# Reading a nanobody interface on glucose-6-phosphate isomerase

The binder covers a patch of strands and adjoining loops on glucose-6-phosphate isomerase from Eubacteriales. The strands offer leucine and isoleucine side chains among polar and charged neighbors, while the loops are rich in glycine and acidic residues. The binder is a nanobody of 114 residues. Every structure and every effect on binding described here is computed, and none has been measured.

Target sequence: MRIVFDDIKESLAPNFKGGEKSFASRAYSDGKNKMMKGRLVPGASIGLHRHEGNCEMIYVLEGSGKMLYDGGEERLSAGDFHYCPEGHEHSFINDGDRDLVFIAVVPAQ

Starting nanobody: QVQLVETGGGLVQPGGSLRLSCTASGFTGPILYMTWYRQAPGKQRELVAVIFTISGTTNYTDSVRGRFTISRDNTKNMVYLQMNSLKPEDTAVYYCNVNSNSSWGQGTQVTVSS

The predicted pose of the binder on its target:
Amino acid sequence: MRIVFDDIKESLAPNFKGGEKSFASRAYSDGKNKMMKGRLVPGASIGLHRHEGNCEMIYVLEGSGKMLYDGGEERLSAGDFHYCPEGHEHSFINDGDRDLVFIAVVPAQ
Amino acid sequence: QVQLVETGGGLVQPGGSLRLSCTASGFTGPILYMTWYRQAPGKQRELVAVIFTISGTTNYTDSVRGRFTISRDNTKNMVYLQMNSLKPEDTAVYYCNVNSNSSWGQGTQVTVSS
């Protein structure tokens, strides 16, 4: 099936997982998998959270940011892929001056 | 050059408290978030706490939630870690960071021993 994120209304989640500003997303879920196109404006973030019963895969489309992840931190830019396995925790921060736009998949484990 | 100086570590009994301090200098641009990490012997450095500077919102790793409090002094580029109900598992060298800067301070040793 084809998913057209532009046909899905963008939803804003203020202080998502205890982060800054809002997490904007266009999401499709089938009960097992959540697939989304996410957006963080400059200075916005997704707070530190742990994945239980699922994991998360993130592919950056535009911009750059910092991913705080269990054993440290990593910089992600357009074209980079981040994998947060089940049982691990992460936080995604737009420390840049442009929108951070990414694809995220949260499959059940 | 970014410089990070951690202080306030020491030897304490289980159930005790310590307050760590970090002075940060040499930054260009705004501070977006400040962090504390710790590293036990033979282990990887792990995130402990983060404070976001615009909202003041704090996040903690699960093992310290409810026992540790991160805070900052808006006027002095300082970040603190109040550590209560300390356990032997909290024994580590503690490091601060600002905006996930690539240079680290020397850290401050915390030892929790009966």

Residues are numbered sequentially along each chain, so the nanobody's numbers follow no antibody scheme. Each mutant is made from the baseline, the best design so far, and is compared with it.

## 1. Position 57

Changing threonine 57 to asparagine, in the binder's CDR2 loop, is expected to help. The threonine simply rests against the target's Gly18. Asparagine keeps that contact and adds hydrogen bonds to the backbone of Gly18 and Gly19. Nearby, the binder's Phe52 gains contact with the target's Gly19, and its Ile54 with the target's Glu20.

Glycine has no side chain to shield its backbone, so an amide can reach it readily, which probably explains the gain. This mutant becomes the baseline.

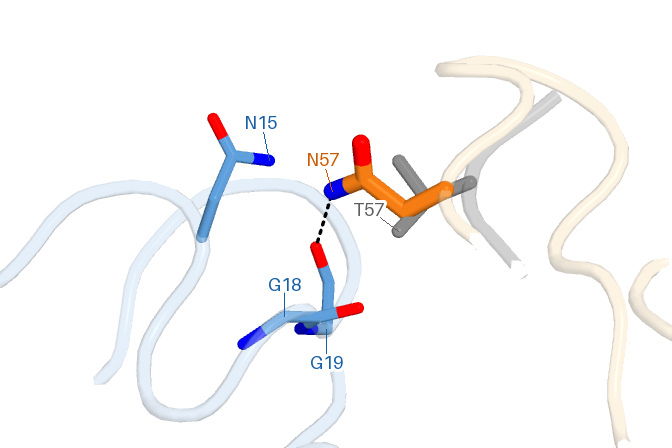
Threonine 57 to asparagine, with the old side chain in gray, the new one in orange, and the target's Asn15, Gly18 and Gly19 in blue. Dashes in these pictures mark polar contacts in a single prediction; only those that persist from model to model count as bonds in the text.

## 2. Positions 33 and 55

Together, tyrosine 33 to valine and serine 55 to histidine are expected to hurt badly. In the baseline, Tyr33 of CDR1 lies on the target's Leu68 and Ile93, while Ser55 of CDR2 hydrogen-bonds to the target's Glu20 through both backbone and side chain.

The mutant has no reliable docked structure. Valine may be too short for the hydrophobic patch, or histidine too bulky to replace a small hydroxyl, but the pair cannot tell us which. Neither mutation is kept.

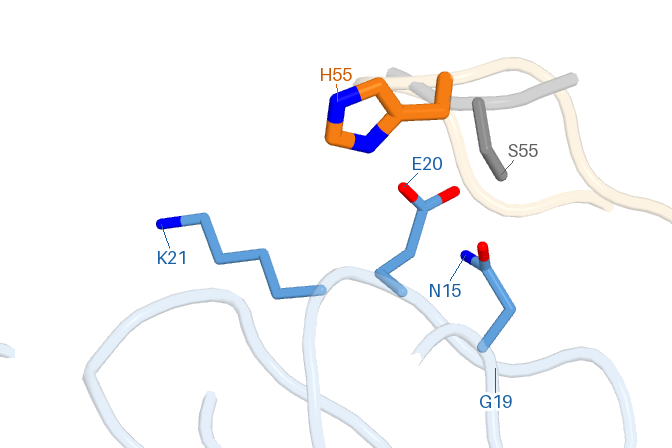
Serine 55 to histidine, beside the target's Asn15, Gly19, Glu20 and Lys21.

## 3. Positions 54 and 57

This mutant changes isoleucine 54 to histidine and asparagine 57 to leucine, and it is expected to hurt a great deal. The baseline's Ile54 leans on the target's Glu20 and makes a backbone hydrogen bond to it, while Asn57 bonds to the target's glycine pair.

Leucine cannot make those side-chain bonds, and histidine puts a polar ring where a branched hydrocarbon sat. With no dependable placement for the mutant, the blame stays unassigned, and the baseline stands.

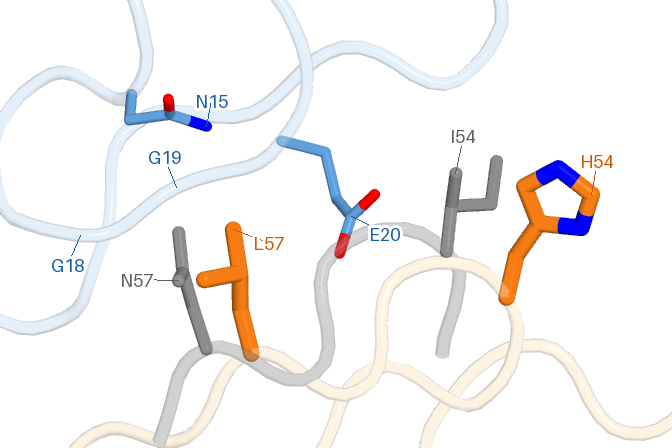
Asparagine 57 to leucine and isoleucine 54 to histidine, near the target's Asn15, Gly18, Gly19 and Glu20.

## 4. Positions 50 and 54

Valine 50 to tyrosine, combined with isoleucine 54 to phenylalanine, is expected to hurt. The binder's Val50 touches only the target's Leu68. Tyrosine reaches further, adding contact with the target's Leu48 and Ser91 and hydrogen-bonding to the Leu48 backbone and to Ser91.

Phe54, however, only grazes the target's Glu20 and loses the backbone hydrogen bond. The binder's Thr61 also gives up its hydrogen bond to the target's Glu89, though it still touches that residue. These losses may outweigh the tyrosine's gains: a richer set of contacts at one position need not improve the whole. The mutant is set aside.

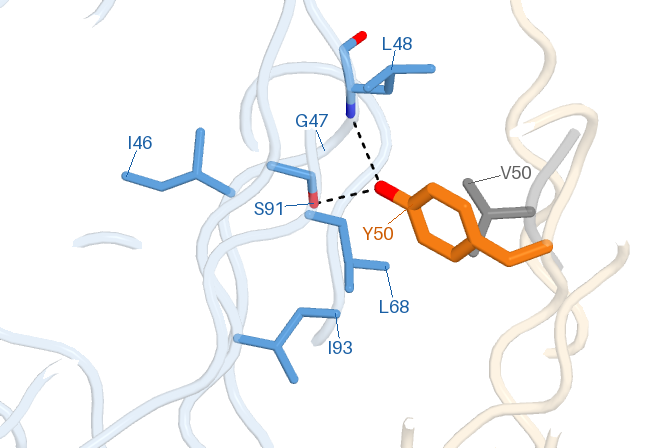
Valine 50 to tyrosine, among the target's Leu48, Leu68, Ser91 and Ile93.

## 5. Positions 32 and 52

Changing leucine 32 to glycine and phenylalanine 52 to leucine is expected to hurt severely. The binder's Leu32 normally sits against the target's Asp95, and Phe52 spans the target's Gly19, Glu20, Ser45 and Ile93.

The mutant cannot be placed with confidence. Glycine removes a side chain and may loosen CDR1, while leucine lacks the broad, flat face of an aromatic ring. Either could contribute, and both are dropped.

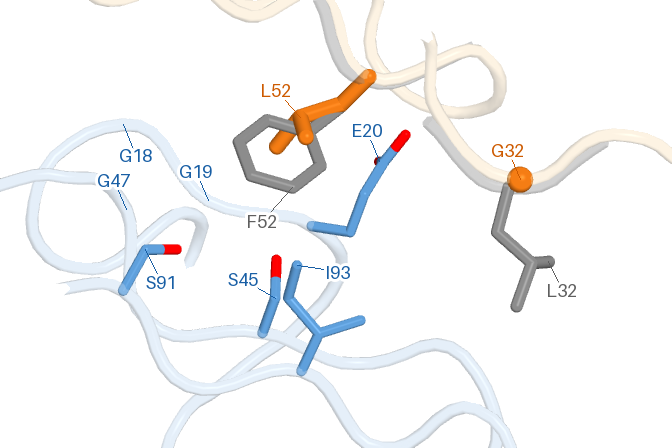
Phenylalanine 52 to leucine and leucine 32 to glycine, with the mutant laid onto the baseline's pose and the target's Gly19, Glu20, Ser45 and Ile93 drawn.

## 6. Positions 54 and 59

Next come isoleucine 54 to tyrosine and asparagine 59 to aspartate, a pair expected to hurt greatly. In the baseline, Asn59 of CDR2 nestles against the target's Gly47 and Leu48 and hydrogen-bonds to the Leu48 backbone.

Aspartate has nearly the same shape, but it cannot donate a hydrogen bond and brings negative charge to an already acidic surface. Tyrosine may also disturb the contact between position 54 and the target's Glu20. No trustworthy complex emerges to test either idea, and the baseline is unchanged.

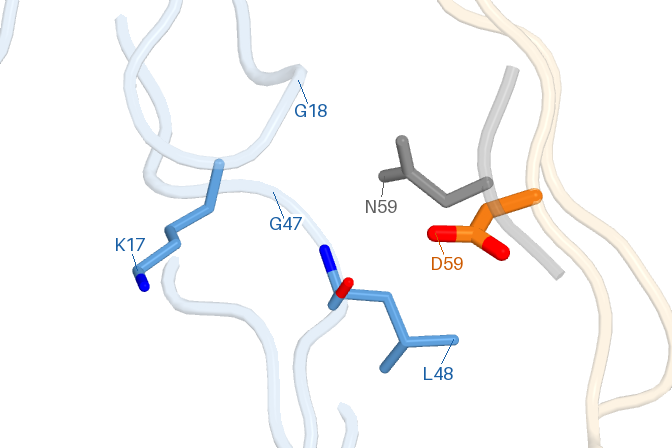
Asparagine 59 to aspartate, near the target's Lys17, Gly18, Gly47 and Leu48.

## 7. Positions 52 and 54

With phenylalanine 52 to histidine and isoleucine 54 to asparagine, the result is expected to hurt. The binder docks in a different pose. His52 touches the target's Gly18 and Gly47 and hydrogen-bonds to the backbone of Gly18 and Leu48, abandoning the surface that phenylalanine covered. Asn54 has no lasting contact with the target.

Replacing these hydrophobic side chains with polar ones seems to remove what held CDR2 in place. Neither is carried forward.

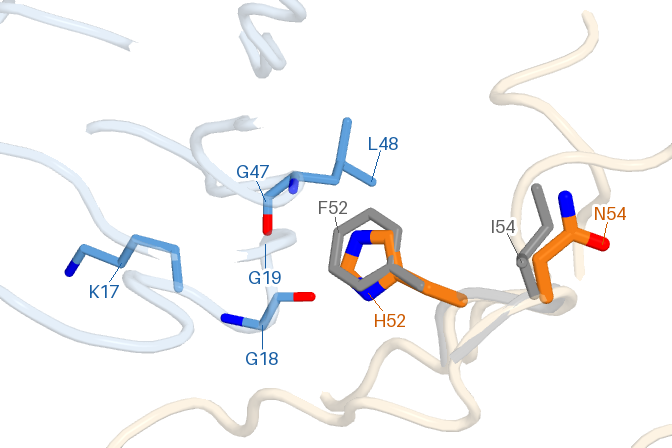
Phenylalanine 52 to histidine and isoleucine 54 to asparagine, with the old binder laid onto the new pose near the target's Gly18, Gly47 and Leu48.

## 8. Position 59

On its own, asparagine 59 to isoleucine is expected to hurt badly. The mutant has no convincing docked arrangement, and this time a single mutation is responsible.

Isoleucine might seem a good neighbor for the target's Leu48, but it cannot reproduce the amide's hydrogen bond to that residue's backbone, and its branched shape may fit poorly against the target's Gly47. The site appears to need a neutral amide, so Asn59 stays.

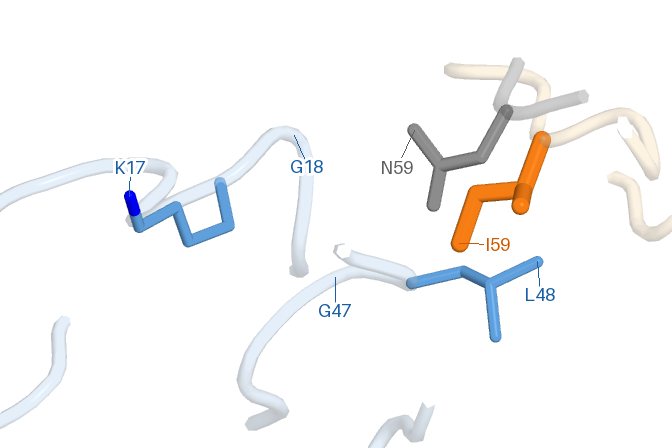
Asparagine 59 to isoleucine, beside the target's Lys17, Gly18, Gly47 and Leu48.

## 9. Positions 52 and 53

Changing phenylalanine 52 to tryptophan and threonine 53 to alanine is expected to help greatly. Tryptophan keeps the phenylalanine's contacts with the target's Gly19, Glu20, Ser45 and Ile93, and adds a hydrogen bond to the Gly18 backbone. Where Thr53 only brushed the target's Glu20, Ala53 makes a backbone hydrogen bond to it.

Elsewhere, the binder's Asn59 gains a bond to the target's Lys17 backbone, while the binder's Leu47 loses its backbone bond with the target's Asp70. Tryptophan plausibly suits this site because it combines a wide aromatic face with a ring NH donor, though alanine may share the credit. Both mutations enter the baseline.

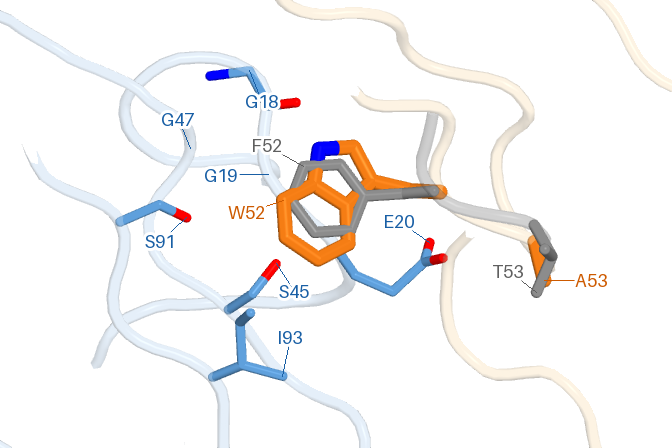
Phenylalanine 52 to tryptophan and threonine 53 to alanine, with the target's Gly18, Gly19, Glu20, Ser45 and Ile93.

## 10. Positions 52 and 100

The pairing of tryptophan 52 to alanine with serine 100 to alanine is expected to hurt severely. A methyl group can replace neither the tryptophan's coverage nor its hydrogen bond. In CDR3, the baseline's Ser100 touches the target's Lys66 and Glu73 and makes a backbone hydrogen bond to Lys66.

Alanine could in principle keep a backbone bond, so losing the ring is the likelier cause. That remains an inference, since the mutant's position on the target is unresolved. It is discarded.

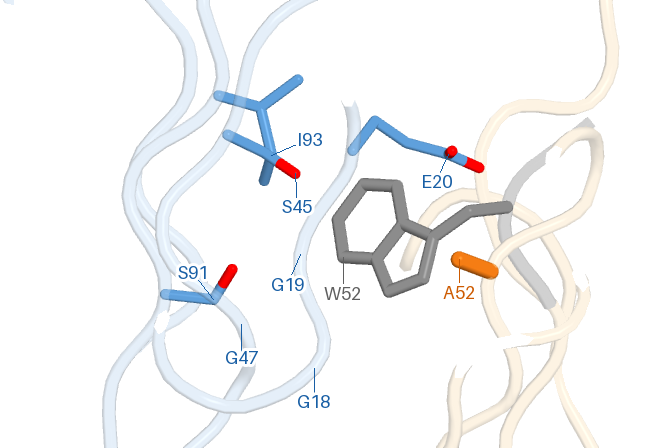
Tryptophan 52 to alanine, facing the target's Gly18, Gly19, Glu20, Ser45 and Ile93.

## 11. Position 30

Proline 30 to threonine, in CDR1, is expected to make little difference. Neither residue keeps a steady contact with the target, and the loop apparently tolerates losing proline's rigidity. The baseline retains Pro30.

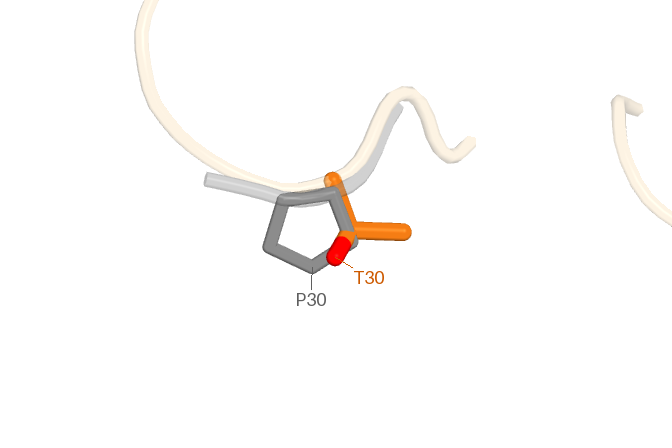
Proline 30 to threonine, with no target residue close enough to draw.

## 12. Positions 55 and 57

Serine 55 to alanine and asparagine 57 to aspartate are together expected to hurt a great deal. Alanine removes the hydroxyl that bonds to the target's Glu20. Aspartate replaces an amide bonded to the target's Gly19 backbone and puts a negative charge near that same glutamate.

The mutant finds no reliable pose. Lost hydrogen bonding and charge repulsion are both reasonable explanations, and neither mutation is retained.

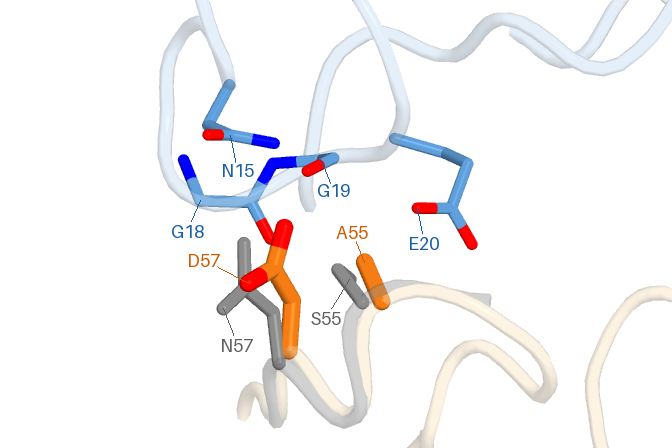
Serine 55 to alanine and asparagine 57 to aspartate, with the mutant laid onto the baseline's pose near the target's Asn15, Gly18, Gly19 and Glu20.

## 13. Positions 33 and 59

This mutant carries tyrosine 33 to aspartate and asparagine 59 to threonine, and is expected to hurt badly. Aspartate puts a short, charged group where an aromatic ring covered the target's Leu68 and Ile93. Threonine is polar, but probably too short to stand in for Asn59, which in this baseline bonds to the backbone of the target's Lys17, Gly18 and Leu48.

No confident complex is predicted, and the two effects cannot be separated. The baseline holds.

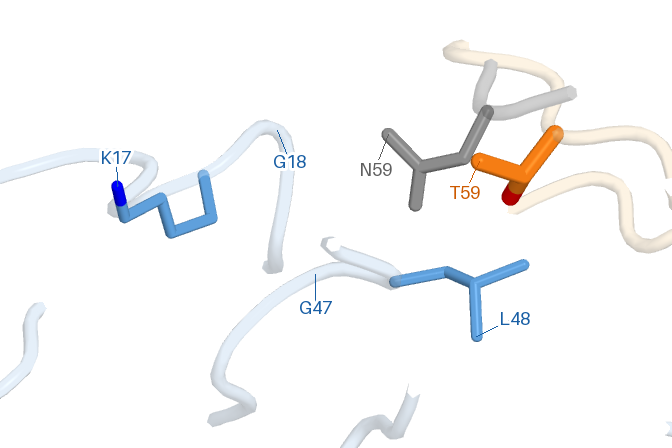
Asparagine 59 to threonine, near the target's Lys17, Gly18, Gly47 and Leu48.

## 14. Positions 57 and 58

Asparagine 57 to leucine, now with threonine 58 to alanine, is expected to help. Leucine gives up the hydrogen bond to the target's Gly19 backbone and lies against the target's Asn15 instead. Position 58 has no steady target contact before or after, and the binder's Asn59 loses its bond to the target's Lys17.

The contacts do not fully explain the gain, and alanine could act indirectly through the shape of CDR2. Leu57 also appeared in mutant 3, which suggests that His54 caused the trouble there, although the baseline has since changed. Both mutations are adopted.

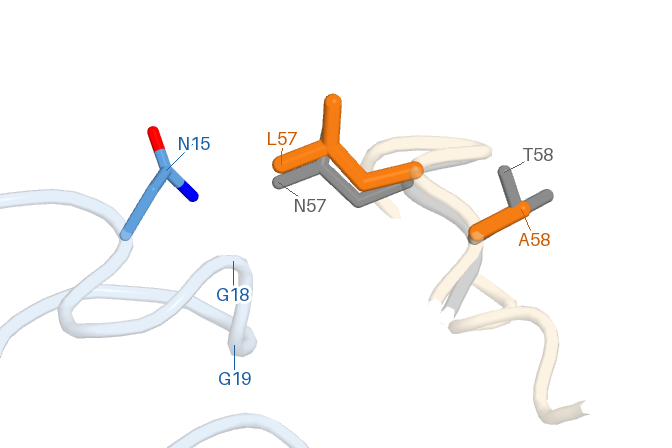
Asparagine 57 to leucine and threonine 58 to alanine, beside the target's Asn15, Gly18 and Gly19.

## 15. Positions 52 and 59

Changing tryptophan 52 to leucine and asparagine 59 to threonine is expected to hurt greatly. In the baseline, both side chains hydrogen-bond to the target's Gly18 backbone, and Asn59 also bonds to the backbone of the target's Leu48.

The smaller replacements probably cannot sustain this network, and the mutant has no dependable docking. Each has appeared in another poor pairing, but neither has been tested alone. They are left out.

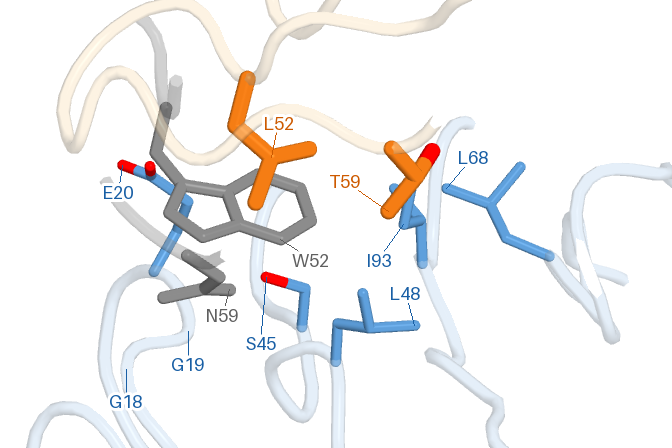
Tryptophan 52 to leucine and asparagine 59 to threonine, with the target's Gly18, Glu20, Ser45, Leu48 and Ile93.

## 16. Positions 32 and 99

Leucine 32 to asparagine, together with asparagine 99 to glutamate, is expected to hurt. Leu32 sits against the target's Asp95, whereas Asn32 only skims Asp95 and Gly43. In CDR3, Asn99 hardly meets the target's Lys66. Glu99 makes a backbone hydrogen bond to it, but brings a negative charge close to Asp95.

The binder's Tyr33 gains a hydrogen bond to the target's Glu73, while its Ser100 loses both the bond to Lys66 and the contact with Glu73. The bond to Lys66 has thus only moved, and looser packing and repulsion probably tip the balance. The baseline remains.

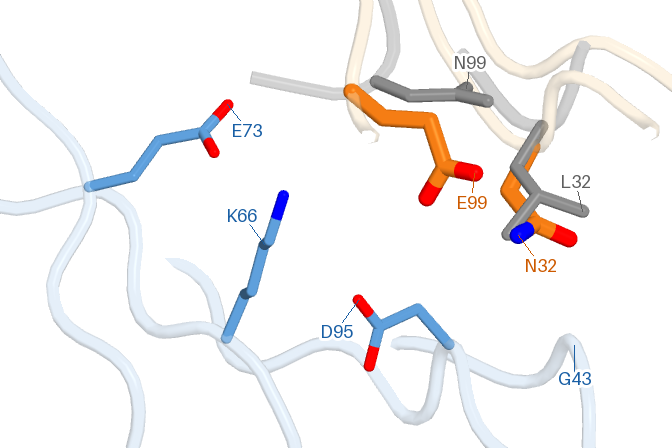
Asparagine 99 to glutamate and leucine 32 to asparagine, near the target's Gly43, Lys66, Glu73 and Asp95.

## The best design and what the target wants

Mutant 14 is the best overall, carrying Trp52, Ala53, Leu57 and Ala58. Its interface is predicted with confidence, and it is expected to bind far better than the starting nanobody.

Final nanobody: QVQLVETGGGLVQPGGSLRLSCTASGFTGPILYMTWYRQAPGKQRELVAVIWAISGLANYTDSVRGRFTISRDNTKNMVYLQMNSLKPEDTAVYYCNVNSNSSWGQGTQVTVSS

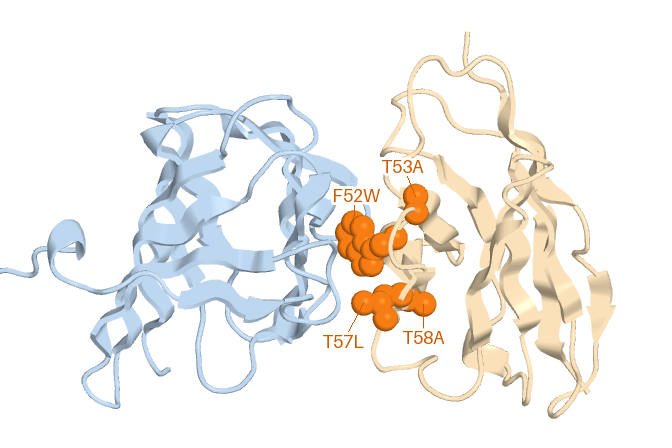
The whole final complex, with the target in pale blue, the binder in pale orange, and side chains that differ from the start as orange spheres.

The predictions favor an interface centered on CDR2. Binder position 52 does best with a large aromatic that covers the target from Gly19 and Glu20 across to Ser45 and Ile93, especially tryptophan, which also bonds to Gly18. Position 59 favors asparagine, whose amide reaches the backbone of the target's Gly18 and Leu48. The binder's Ile54 and Ser55 hold the target's Glu20 with a branched hydrocarbon, a small hydroxyl and backbone bonds. Every mutant altering either fares worse, though always alongside a second mutation. Position 57 is more flexible, accepting an amide toward the glycines or a leucine toward the target's Asn15.

Around this center, the modelled binder covers the target's Leu48, Leu68 and Ile93 with Tyr33 and framework Leu47. Its Leu32 meets the target's Asp95, and its Ser100 bonds to the target's Lys66. In the framework, Thr61 bonds to the target's Glu89 and Asp62 forms a salt bridge with the target's Arg50, although both of these framework positions remain untested.

The predictions argue against shrinking the aromatics at 33 and 52, replacing Asn59, or putting rings at 54. They also discourage new acidic side chains at 33, 57, 59 and 99, on a surface that already carries many. Most of these warnings come from paired mutations, and the firmest is to keep the amide at position 59.